A glutamate, its charged side chain projecting from a beta strand, sits in the middle of the site considered here. The target is a circadian clock KaiB family protein from an Actinomycetota bacterium, possibly just one domain of it, and the binder is an antibody Fv. All structures and binding effects here are computed estimates, which only experiments could confirm.

Target: MNVGDEMATYSYRIYVVANRPSSRAALDNLRALCEASVPGDYELEVVDVLHQPDRAEVARIMVTPTVVKLAPLPRRRVIGDLSDRRLAAIALDLFGHEDEATRGGMR

Starting antibody: VH: QVQLVQSGAEVKKPGASVKVSCKASGYTIEYSSIHWVRQAPGQGLEWIGKIFPGTGNTHFNQKFEDRATLTVDRSTSTVYMELSSLRSEDTAVYYCAKQGNGAIGYWGQGTTVTVSS VL: DIQMTQSPSSLSASVGDRVTITCRTSGNINNNLAWYQQKPGKAPKLLIYNAAMLADAVPSRFSGSGSGTDYTLTISSLQPEDFATYYCQHLGRRSTTFGGGTKVEIK

The predicted pose of the binder on its target:
């Protein structure tokens, strides 16, 4: 892991339709993953596709909920409510360090 | 639309404190850091610090760590920057700015703070 | 903290010129770098994020490149509205550093 990667702010965007159960679940799961991995040192943007359809169209969002990692590179995209938190963490680069070495923290 | 609206210009004497407000709208304030950046006349951009309103966590440029305070009032979606023990070299335009898309994409209009005897 | 060295501090150019501004960092920042344009009396405007990604509504004559510790902003054909000061910036999780700026003046 580069020093720059460890110092980078993790930036995520979630595309939702407000008040749908799957959208609320995805947002809750994303927040929980960020708080577990990078508490207070991340950013999250919620885009309601009904209120901001142009933004969803430009990003080619065809299904909600969809989560996009914007920074640091590489970009990631995950569709669904993030209910499998272990798989979601891996797919979104939020759980990429060794579990068995948690007492030491970093790789 | 994301908007950051800052409080008006301030004139202060050396030794005083200044508190600048930054009211955010158009997004959920709890999910993004607000940065404070200043610019003295004819000079470059200088980062003061940031606050993550969701938790209140702050980080500061070491230069300002003992004089700057960042706070948030979530009920009004307003972030505050207070700078104490002012000196003439603190004369600058102070910006609040929202972090987004891996950069600082939305900036307030700036608040001029003038420190003179 | 990451130190940022931006060069040149100023340059003179004519409309139509290709302009190149460089930013060197003290450690590998893995493309977590942004470029800003600032005109007198105005807040900075984001041009480039993630080293090479063009921000919304920014003309295609602006481009970013580089990796590791060396980054470049290029204006392929300078226009009258491009006379401004340009800043690079590393956005870290716990700190943020701006370069010293490059003033682009009409020749």
């Amino acid at each position: 892991m580069n020093v720059g990667d460890e110092m980078a702010t993790y930036s995520y965007r979630i595309y939702v339709v407000a008040n749908r159960p799957s959208s609320r679940a995805a947002l809750d799961n994303l927040r929980a993953l960020c708080e577990a991995s990078v508490p207070g040192d991340y950013e999250l943007e919620v885009v309601d596709v009904l209120h901001q359809p142009d933004r969803a169209e430009v990003a080619r969002i065809m299904v909600t909920p969809t989560v996009v990692k914007l920074a640091p590179l590489p970009r990631r995209r995950v569709i669904g409510d993030l209910s499998d938190r272990r798989l979601a963490a891996i797919a979104l680069d939020l759980f990429g360090h060794e579990d068995e070495a948690t007492r030491g923290g970093m790789r | 639309q994301v908007q950051l609206v800052q409080s008006g210009a301030e004139v202060k004497k050396p030794g005083a404190s200044v508190k600048v407000s930054c009211k955010a709208s158009g997004y959920t304030i709890e999910y993004s850091s607000i940065h404070w950046v200043r610019q003295a006349p004819g000079q470059g951009l200088e980062w003061i610090g940031k606050i993550f309103p969701g938790t209140g966590n702050t980080h500061f440029n070491q230069k300002f760590e003992d004089r700057a305070t960042l706070t948030v009032d979530r009920s009004t979606s307003t972030v505050y920057m207070e700078l104490s023990s002012l000196r003439s070299e603190d004369t600058a335009v102070y910006y609040c700015a929202k972090q987004g898309n891996g950069a600082i994409g939305y900036w307030g209009q700036g608040t001029t703070v003038t420190v003179s005897s | 903290d990451i130190q940022m060295t931006q060069s040149p501090s100023s340059l003179s150019a004519s409309v139509g010129d290709r302009v190149t501004i460089t930013c060197r960092t003290s450690g590998n920042i893995n493309n977590n770098l942004a470029w800003y344009q600032q005109k007198p009396g105005k807040a900075p405007k984001l041009l480039i994020y993630n080293a090479a990604m063009l921000a919304d509504a920014v003309p295609s004559r602006f481009s970013g490149s580089g990796s590791g510790t060396d980054y470049t902003l290029t204006i392929s054909s300078l226009q009258p509205e491009d006379f401004a000061t340009y800043y690079c910036q590393h956005l870290g999780r716990r700190s943020t550093t701006f370069g010293g700026g490059t003033k682009v003046e009409i020749k």

HC and LC mark the antibody's heavy and light chains, each numbered sequentially, and residues with neither label belong to the target. At the outset, HC Tyr31 pairs backbones with Leu44, HC Phe52 rests on Gly40 and Tyr42, and LC Arg93 holds Met7 and Asp41. Each mutant is made from the running best and compared with it.

What does HC Asn101Gly do in CDR-H3?

Prediction: The effect is positive, and this mutant becomes the running best. The asparagine's hydrogen bond to Arg13 gives way to a backbone bond from glycine to Glu45. HC Tyr106 also bonds to Glu45 and LC Tyr49 packs against Leu70, although LC Arg93 loses its salt bridge to Asp41. Shedding the side chain probably lets the loop settle closer to the strand.

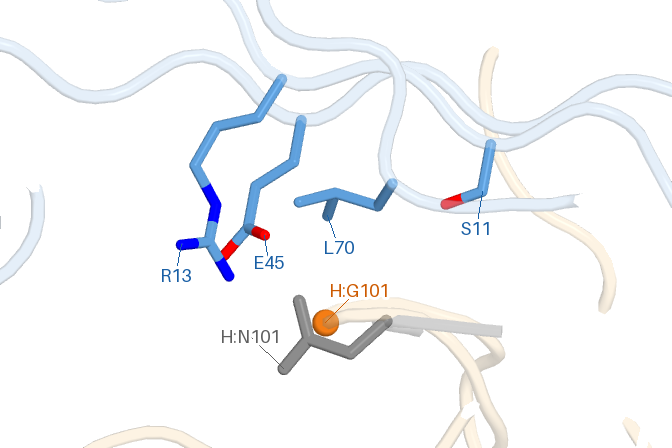
HC Asn101Gly near Arg13 and Glu45, with the old side chain gray, the new residue orange and the target blue. These views use one predicted model apiece and draw its polar contacts as dashes; a bond that most other predictions lack is treated as absent in the text.

How does the antibody take HC Ser33Leu + LC Asn31Val?

Prediction: The effect is strongly negative, and no reliable complex emerges. HC Ser33 hydrogen-bonds to Glu43 through both side chain and backbone, while LC Asn31 only grazes Leu73. Leucine cannot replace the hydroxyl's bond, a plausible cause, though the valine may contribute.

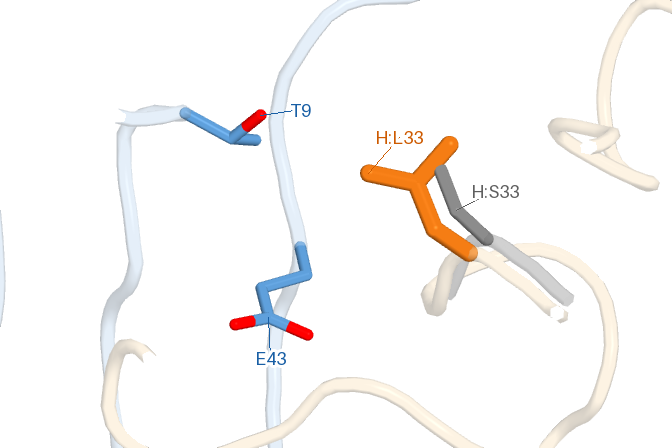
HC Ser33Leu beside Thr9 and Glu43.

What follows from LC Asn50Val + LC Gly92Arg?

Prediction: The pair is expected to diminish binding. LC Asn50 bonds to the Leu70 backbone and packs on Ala71 and Leu73, whereas valine, lacking an amide, merely brushes this stretch. The arginine reaches Glu6, but LC Tyr49 lets go of Leu70 and Arg75, and LC Asp56 of Arg13.

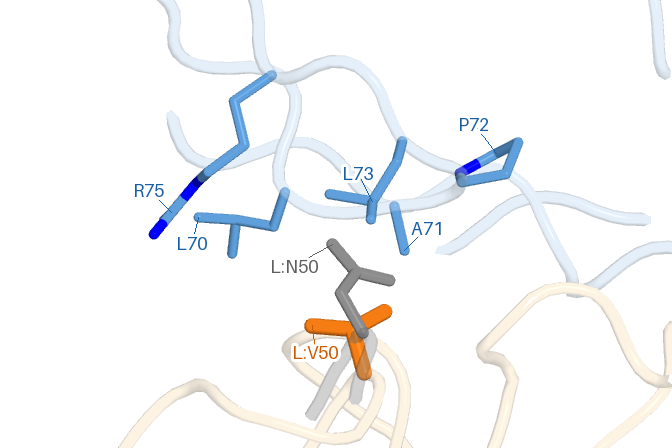
LC Asn50Val facing the stretch from Leu70 to Arg75.

What about HC Ser33Leu + HC Thr55Ile?

Prediction: The effect is sharply negative, again leaving no trustworthy placement. HC Thr55 only skims Gly40, so it has little contact to lose. Suspicion falls on the leucine shared with the earlier mutant, which replaces a polar partner of Glu43, but it is never tested alone.

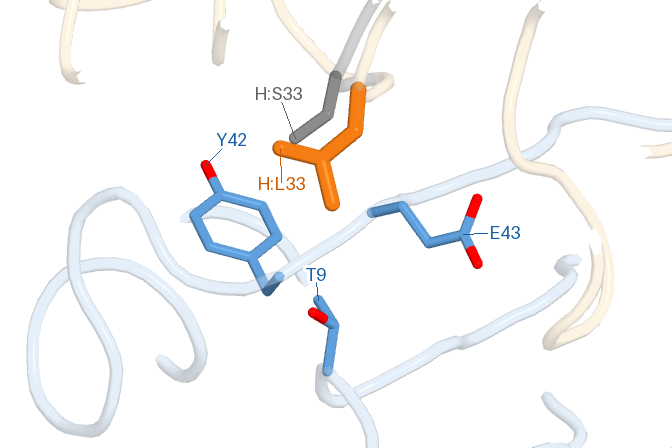
HC Ser33Leu with Thr9, Tyr42 and Glu43.

How does LC Asn32Phe fare in CDR-L1?

Prediction: This single substitution is computed to diminish binding greatly. The ring keeps the asparagine's packing on Ala8 and adds Pro72, and LC Arg93 regains its salt bridge to Asp41. The contacts do not explain the decline, a reminder that touching more need not mean fitting better.

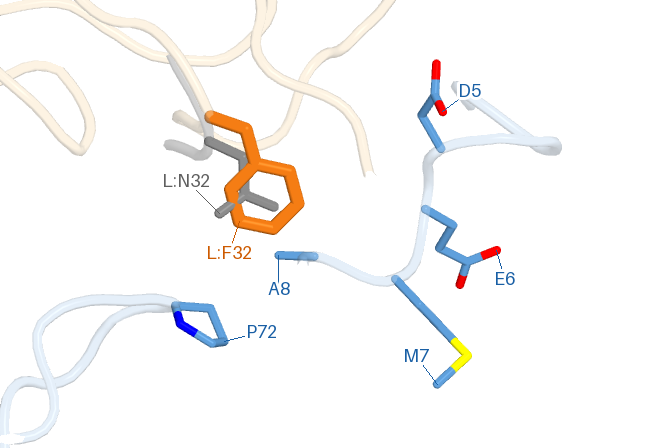
LC Asn32Phe near Ala8 and Pro72.

What comes of HC Phe52Thr + HC Gly102Ala?

Prediction: The effect is negative. Phenylalanine covers Gly40 and Tyr42, while the smaller threonine hardly reaches Gly40. The alanine, like the glycine, makes only faint contact near Ser11 and Ala71. HC Tyr106 also loses Glu45. Either the missing ring or a less pliable CDR-H3 could be responsible.

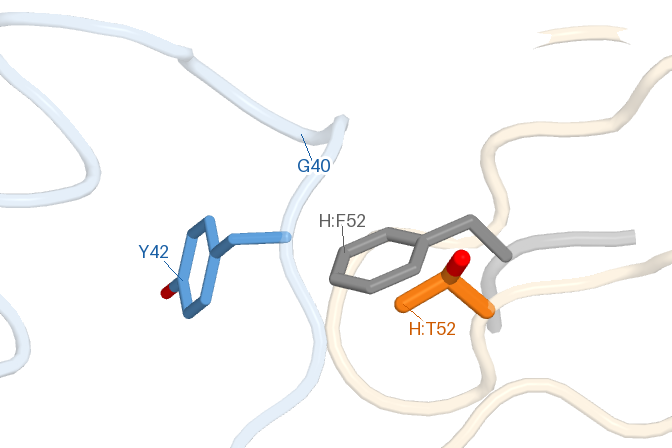
HC Phe52Thr opposite Gly40 and Tyr42.

What happens with HC Thr55Asn + HC Asn57Lys in CDR-H2?

Prediction: These substitutions are predicted to boost binding, and both enter the running best. The old residues only skim Gly40. Lysine now packs on it, bonds to the Pro39 backbone and forms a salt bridge with Asp41, which HC His59 also engages. The new asparagine remains peripheral. A long, positive side chain suits this acidic loop and is the likelier contributor, though the two are not separated.

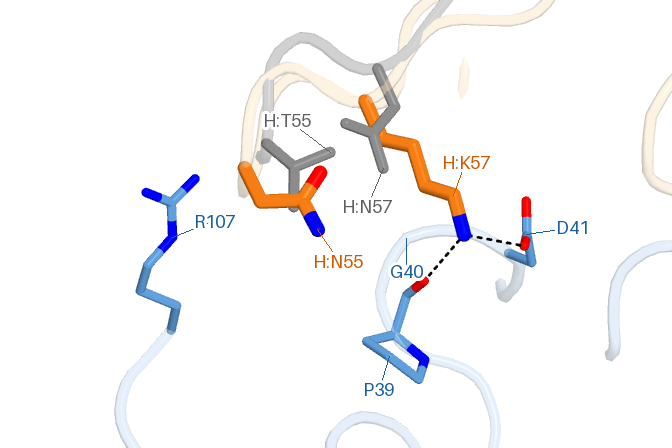
HC Thr55Asn + HC Asn57Lys beside Pro39, Gly40 and Asp41.

Where does LC Asn50Glu + LC Arg93Leu lead?

Prediction: The effect is strongly negative, and the antibody docks differently. LC Asn50 gives up Leu70 and Leu73, and the glutamate pairs with Arg13 and Arg55 while lying near the like charge of Glu57. Leucine leaves the arginine's partners, Met7 and Asp41, for Leu70 and Ala71. Replacing two anchors together seems to unseat the original arrangement.

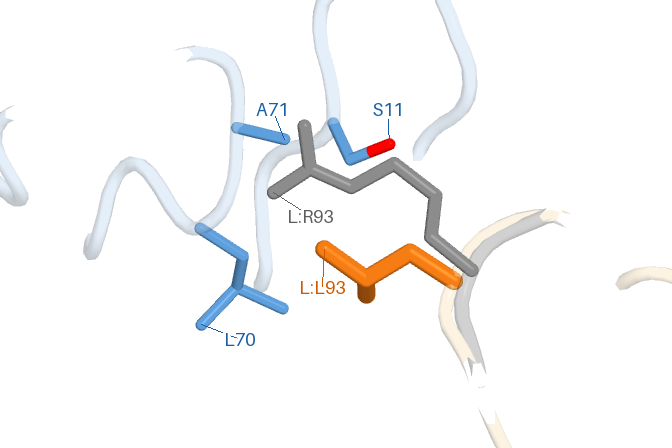
LC Arg93Leu near Ser11, Leu70 and Ala71, with the old binder laid onto the new pose.

What is the effect of HC Tyr31Leu + LC Asn30His?

Prediction: It is positive, and the running best takes on both. Leucine keeps the tyrosine's backbone bond to Leu44 and its packing on Arg31 and Leu44, but gives up Leu27 and Val46. Histidine brushes Met7, where asparagine had no lasting contact. An aromatic ring thus appears unnecessary at HC position 31, although the contacts do not show why the pair helps.

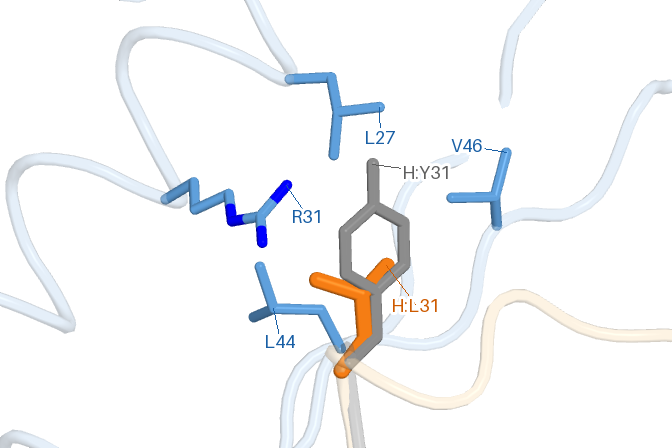
HC Tyr31Leu among Leu27, Arg31, Leu44 and Val46.

What do HC Ser32Thr + HC Gln99Leu bring?

Prediction: The effect is about neutral, so neither is kept. Threonine hydrogen-bonds to Glu43, where serine simply packed. Leucine trades the glutamine's contact with Thr9 for packing on Glu43. These exchanges may roughly balance.

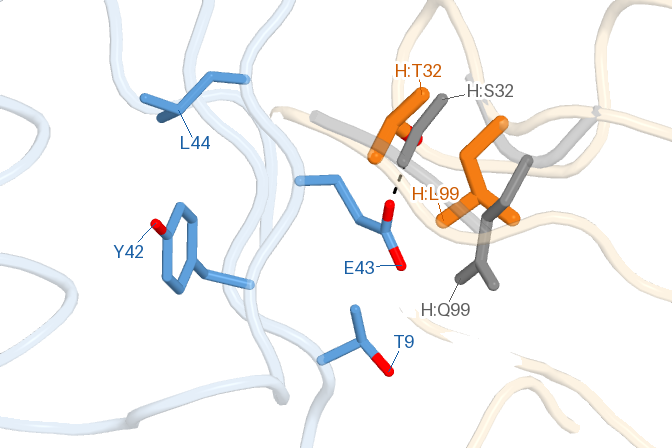
HC Ser32Thr + HC Gln99Leu around Thr9 and Glu43.

How does HC Ala103Glu + LC Leu91Phe turn out?

Prediction: A large drop in binding is expected. Neither alanine nor glutamate at HC position 103 holds the target, and phenylalanine only extends the leucine's faint contact with Met7 to Ala8. Yet HC Tyr106 loses Glu45 and HC Gln99 loses Thr9, suggesting an indirect disturbance of the loops.

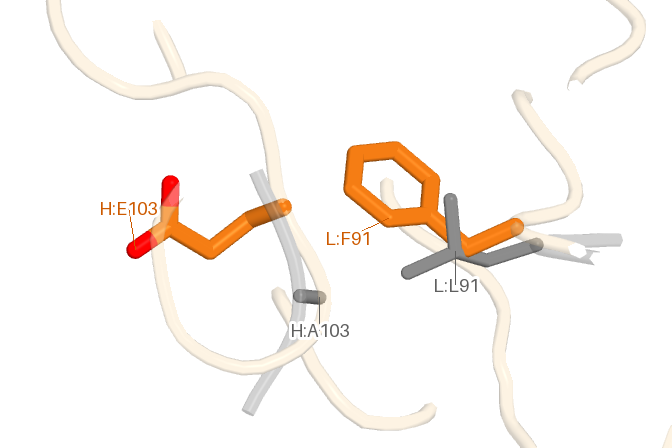
HC Ala103Glu + LC Leu91Phe, with no target residue close enough to draw.

And HC Ile104Ser + LC Leu91Phe?

Prediction: The effect is again markedly negative. HC position 104 stays off the target, and the ring only grazes Met7, Ala8 and Thr9. CDR-H3 gains backbone bonds to Ser11 and Glu43, but HC Tyr106 releases Glu45 and LC Tyr49 releases Leu70. Both substitutions may alter the packing that supports the loops.

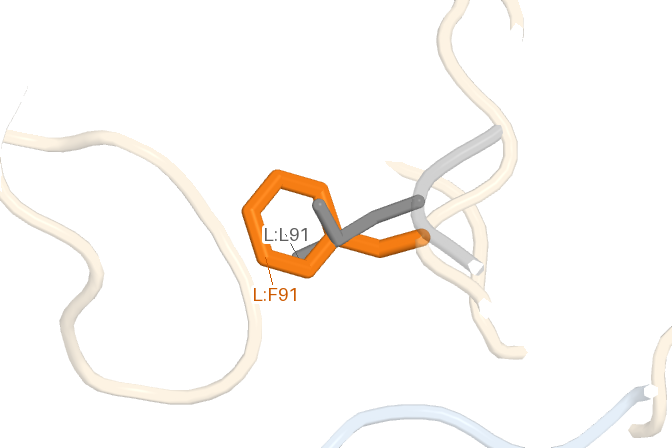
LC Leu91Phe, with no target residue within drawing range.

What results from LC Met53Phe + LC Leu91Phe?

Prediction: This pair is modelled to diminish binding severely. LC Phe53 packs on Leu73 and Arg75, where methionine just brushed Arg75, and LC Phe91 remains marginal. The same holds on Glu45 and Leu70 disappear. With three different partners, LC Leu91Phe accompanies a large loss, so its bulk is the probable culprit.

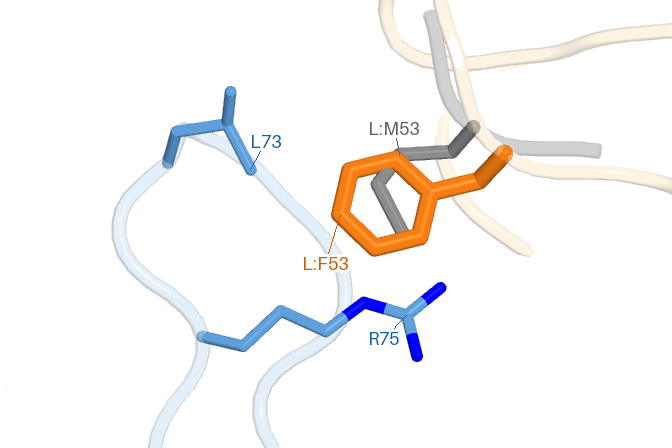
LC Met53Phe beside Leu73 and Arg75.

What changes with HC Gln99Leu + LC Met53Phe?

Prediction: Computed binding is essentially unchanged, and the running best stands. Leucine again swaps Thr9 for Glu43, and the ring again covers Leu73 and Arg75. That extra packing brings no net gain, but its apparent tolerance strengthens the case against LC Leu91Phe.

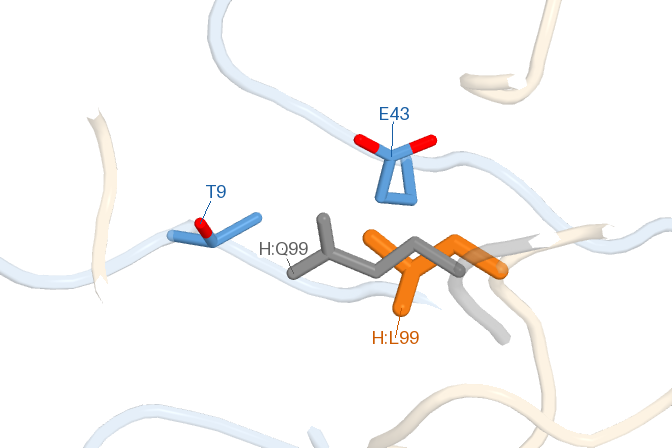
HC Gln99Leu between Thr9 and Glu43.

How does HC Ser32Thr + HC Ile104Ser compare?

Prediction: The effect is negative. Threonine packs on Glu43 as serine does, and HC position 104 still has no steady target contact. However, HC Tyr106 loses Glu45, and LC Tyr49 loses Leu70 and Arg75. Since the threonine appeared in a neutral mutant, removing the isoleucine's hydrophobic support is the likelier cause.

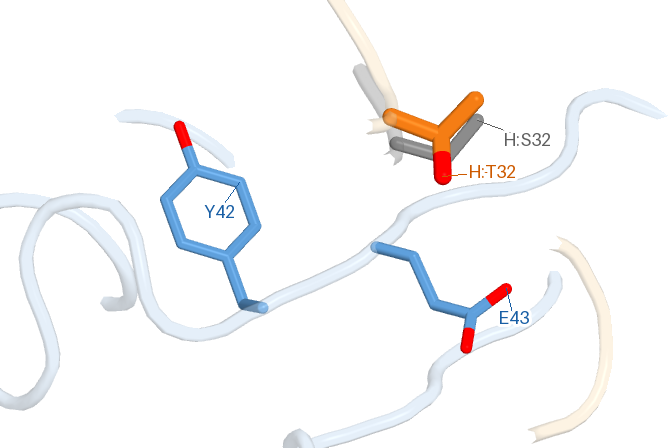
HC Ser32Thr next to Tyr42 and Glu43.

What do the methyl groups of HC Gly100Ala + HC Gly102Ala do?

Prediction: They are expected to diminish binding. HC Gly100 makes a backbone bond to Glu43, whereas alanine there only grazes Glu45. HC Ala102 stays in faint contact with Ser11, Leu70 and Ala71. HC Ser33 picks up bonds to Glu43, but the loop may need glycine's flexibility to lie along the strand.

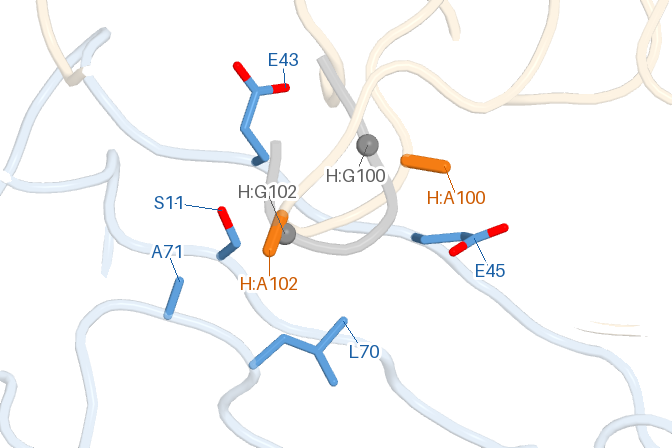
HC Gly100Ala + HC Gly102Ala near Ser11, Glu43, Glu45 and Leu70.

What should we expect from HC Ser33His + HC Gln99Thr?

Prediction: The effect is negative. In the running best, HC Ser33 only skims Gly40, while histidine bonds to that backbone and to Glu43. Threonine leaves the glutamine's partner, Thr9, and also bonds to Glu43. Meanwhile LC Tyr49 loses Leu70 and LC Asn50 loses Ala71, so gains in the middle may come at the flank's expense.

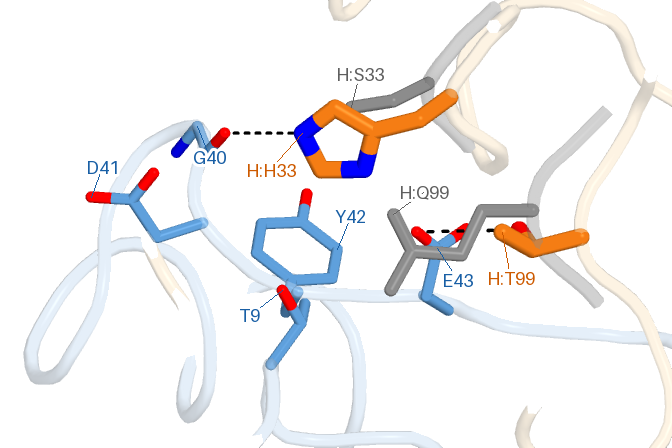
HC Ser33His + HC Gln99Thr around Thr9, Gly40, Asp41 and Glu43.

What does HC Gly102Glu + LC Arg93Tyr produce?

Prediction: The effect is heavily negative, with no dependable docking. HC Gly102 lies close to Glu43, where another carboxylate could be repelled. LC Arg93 bonds to the backbones of Asp5, Glu6, Met7 and Ala8 and packs on Asp41, a network tyrosine is unlikely to reproduce. Either substitution could account for the loss.

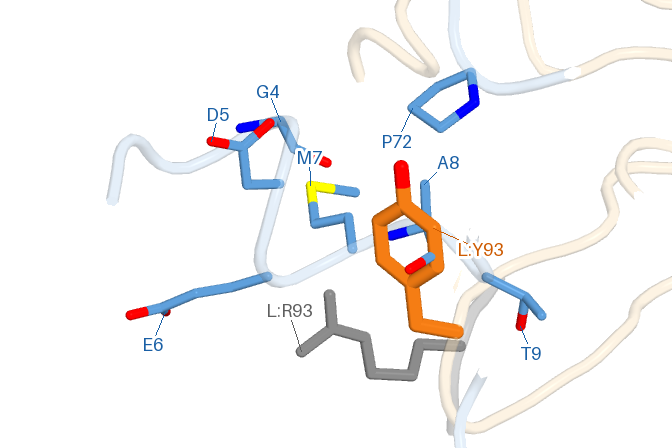
LC Arg93Tyr near Asp5, Glu6, Met7 and Ala8, with the mutant laid onto the earlier design's pose.

The best design overall carries HC Tyr31Leu + HC Thr55Asn + HC Asn57Lys + HC Asn101Gly + LC Asn30His. It is predicted to bind far better than the starting antibody, with moderate confidence in the modelled interface.

Final antibody: VH: QVQLVQSGAEVKKPGASVKVSCKASGYTIELSSIHWVRQAPGQGLEWIGKIFPGNGKTHFNQKFEDRATLTVDRSTSTVYMELSSLRSEDTAVYYCAKQGGGAIGYWGQGTTVTVSS VL: DIQMTQSPSSLSASVGDRVTITCRTSGNIHNNLAWYQQKPGKAPKLLIYNAAMLADAVPSRFSGSGSGTDYTLTISSLQPEDFATYYCQHLGRRSTTFGGGTKVEIK

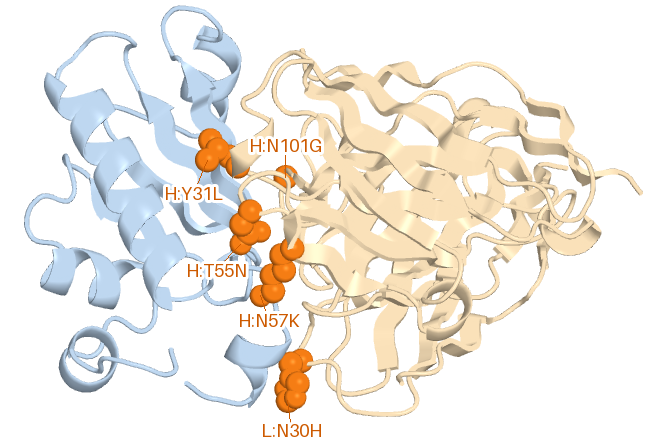
The whole final complex, with the target pale blue, the antibody pale orange and side chains that differ from the start as orange spheres.

So what does this target want? Along its central strand, the predictions favor backbone pairing and a glycine-rich CDR-H3: HC Leu31 on Leu44 and HC Gly100 on Glu43, with HC Lys98 countering that glutamate's charge and the HC Tyr106 hydroxyl meeting Glu45. At the loop from Pro39 to Asp41, they favor the positive charge of HC Lys57 beside the ring of HC Phe52. On the light chain, they favor LC Arg93 along Asp5 to Ala8, the ring of LC Tyr49 and amide of LC Asn50 at Leu70, and acidic LC Asp56 against Arg13 and Arg55.

The predictions disfavor phenylalanine at LC position 32. Less directly, from paired substitutions, they also argue against phenylalanine at LC position 91, leucine at HC position 33, serine at HC position 104, and side chains added at HC positions 100 and 102. Above all, they favor keeping the holds on Glu45 and Leu70, whose loss repeatedly accompanies weaker predicted binding even when new contacts appear elsewhere.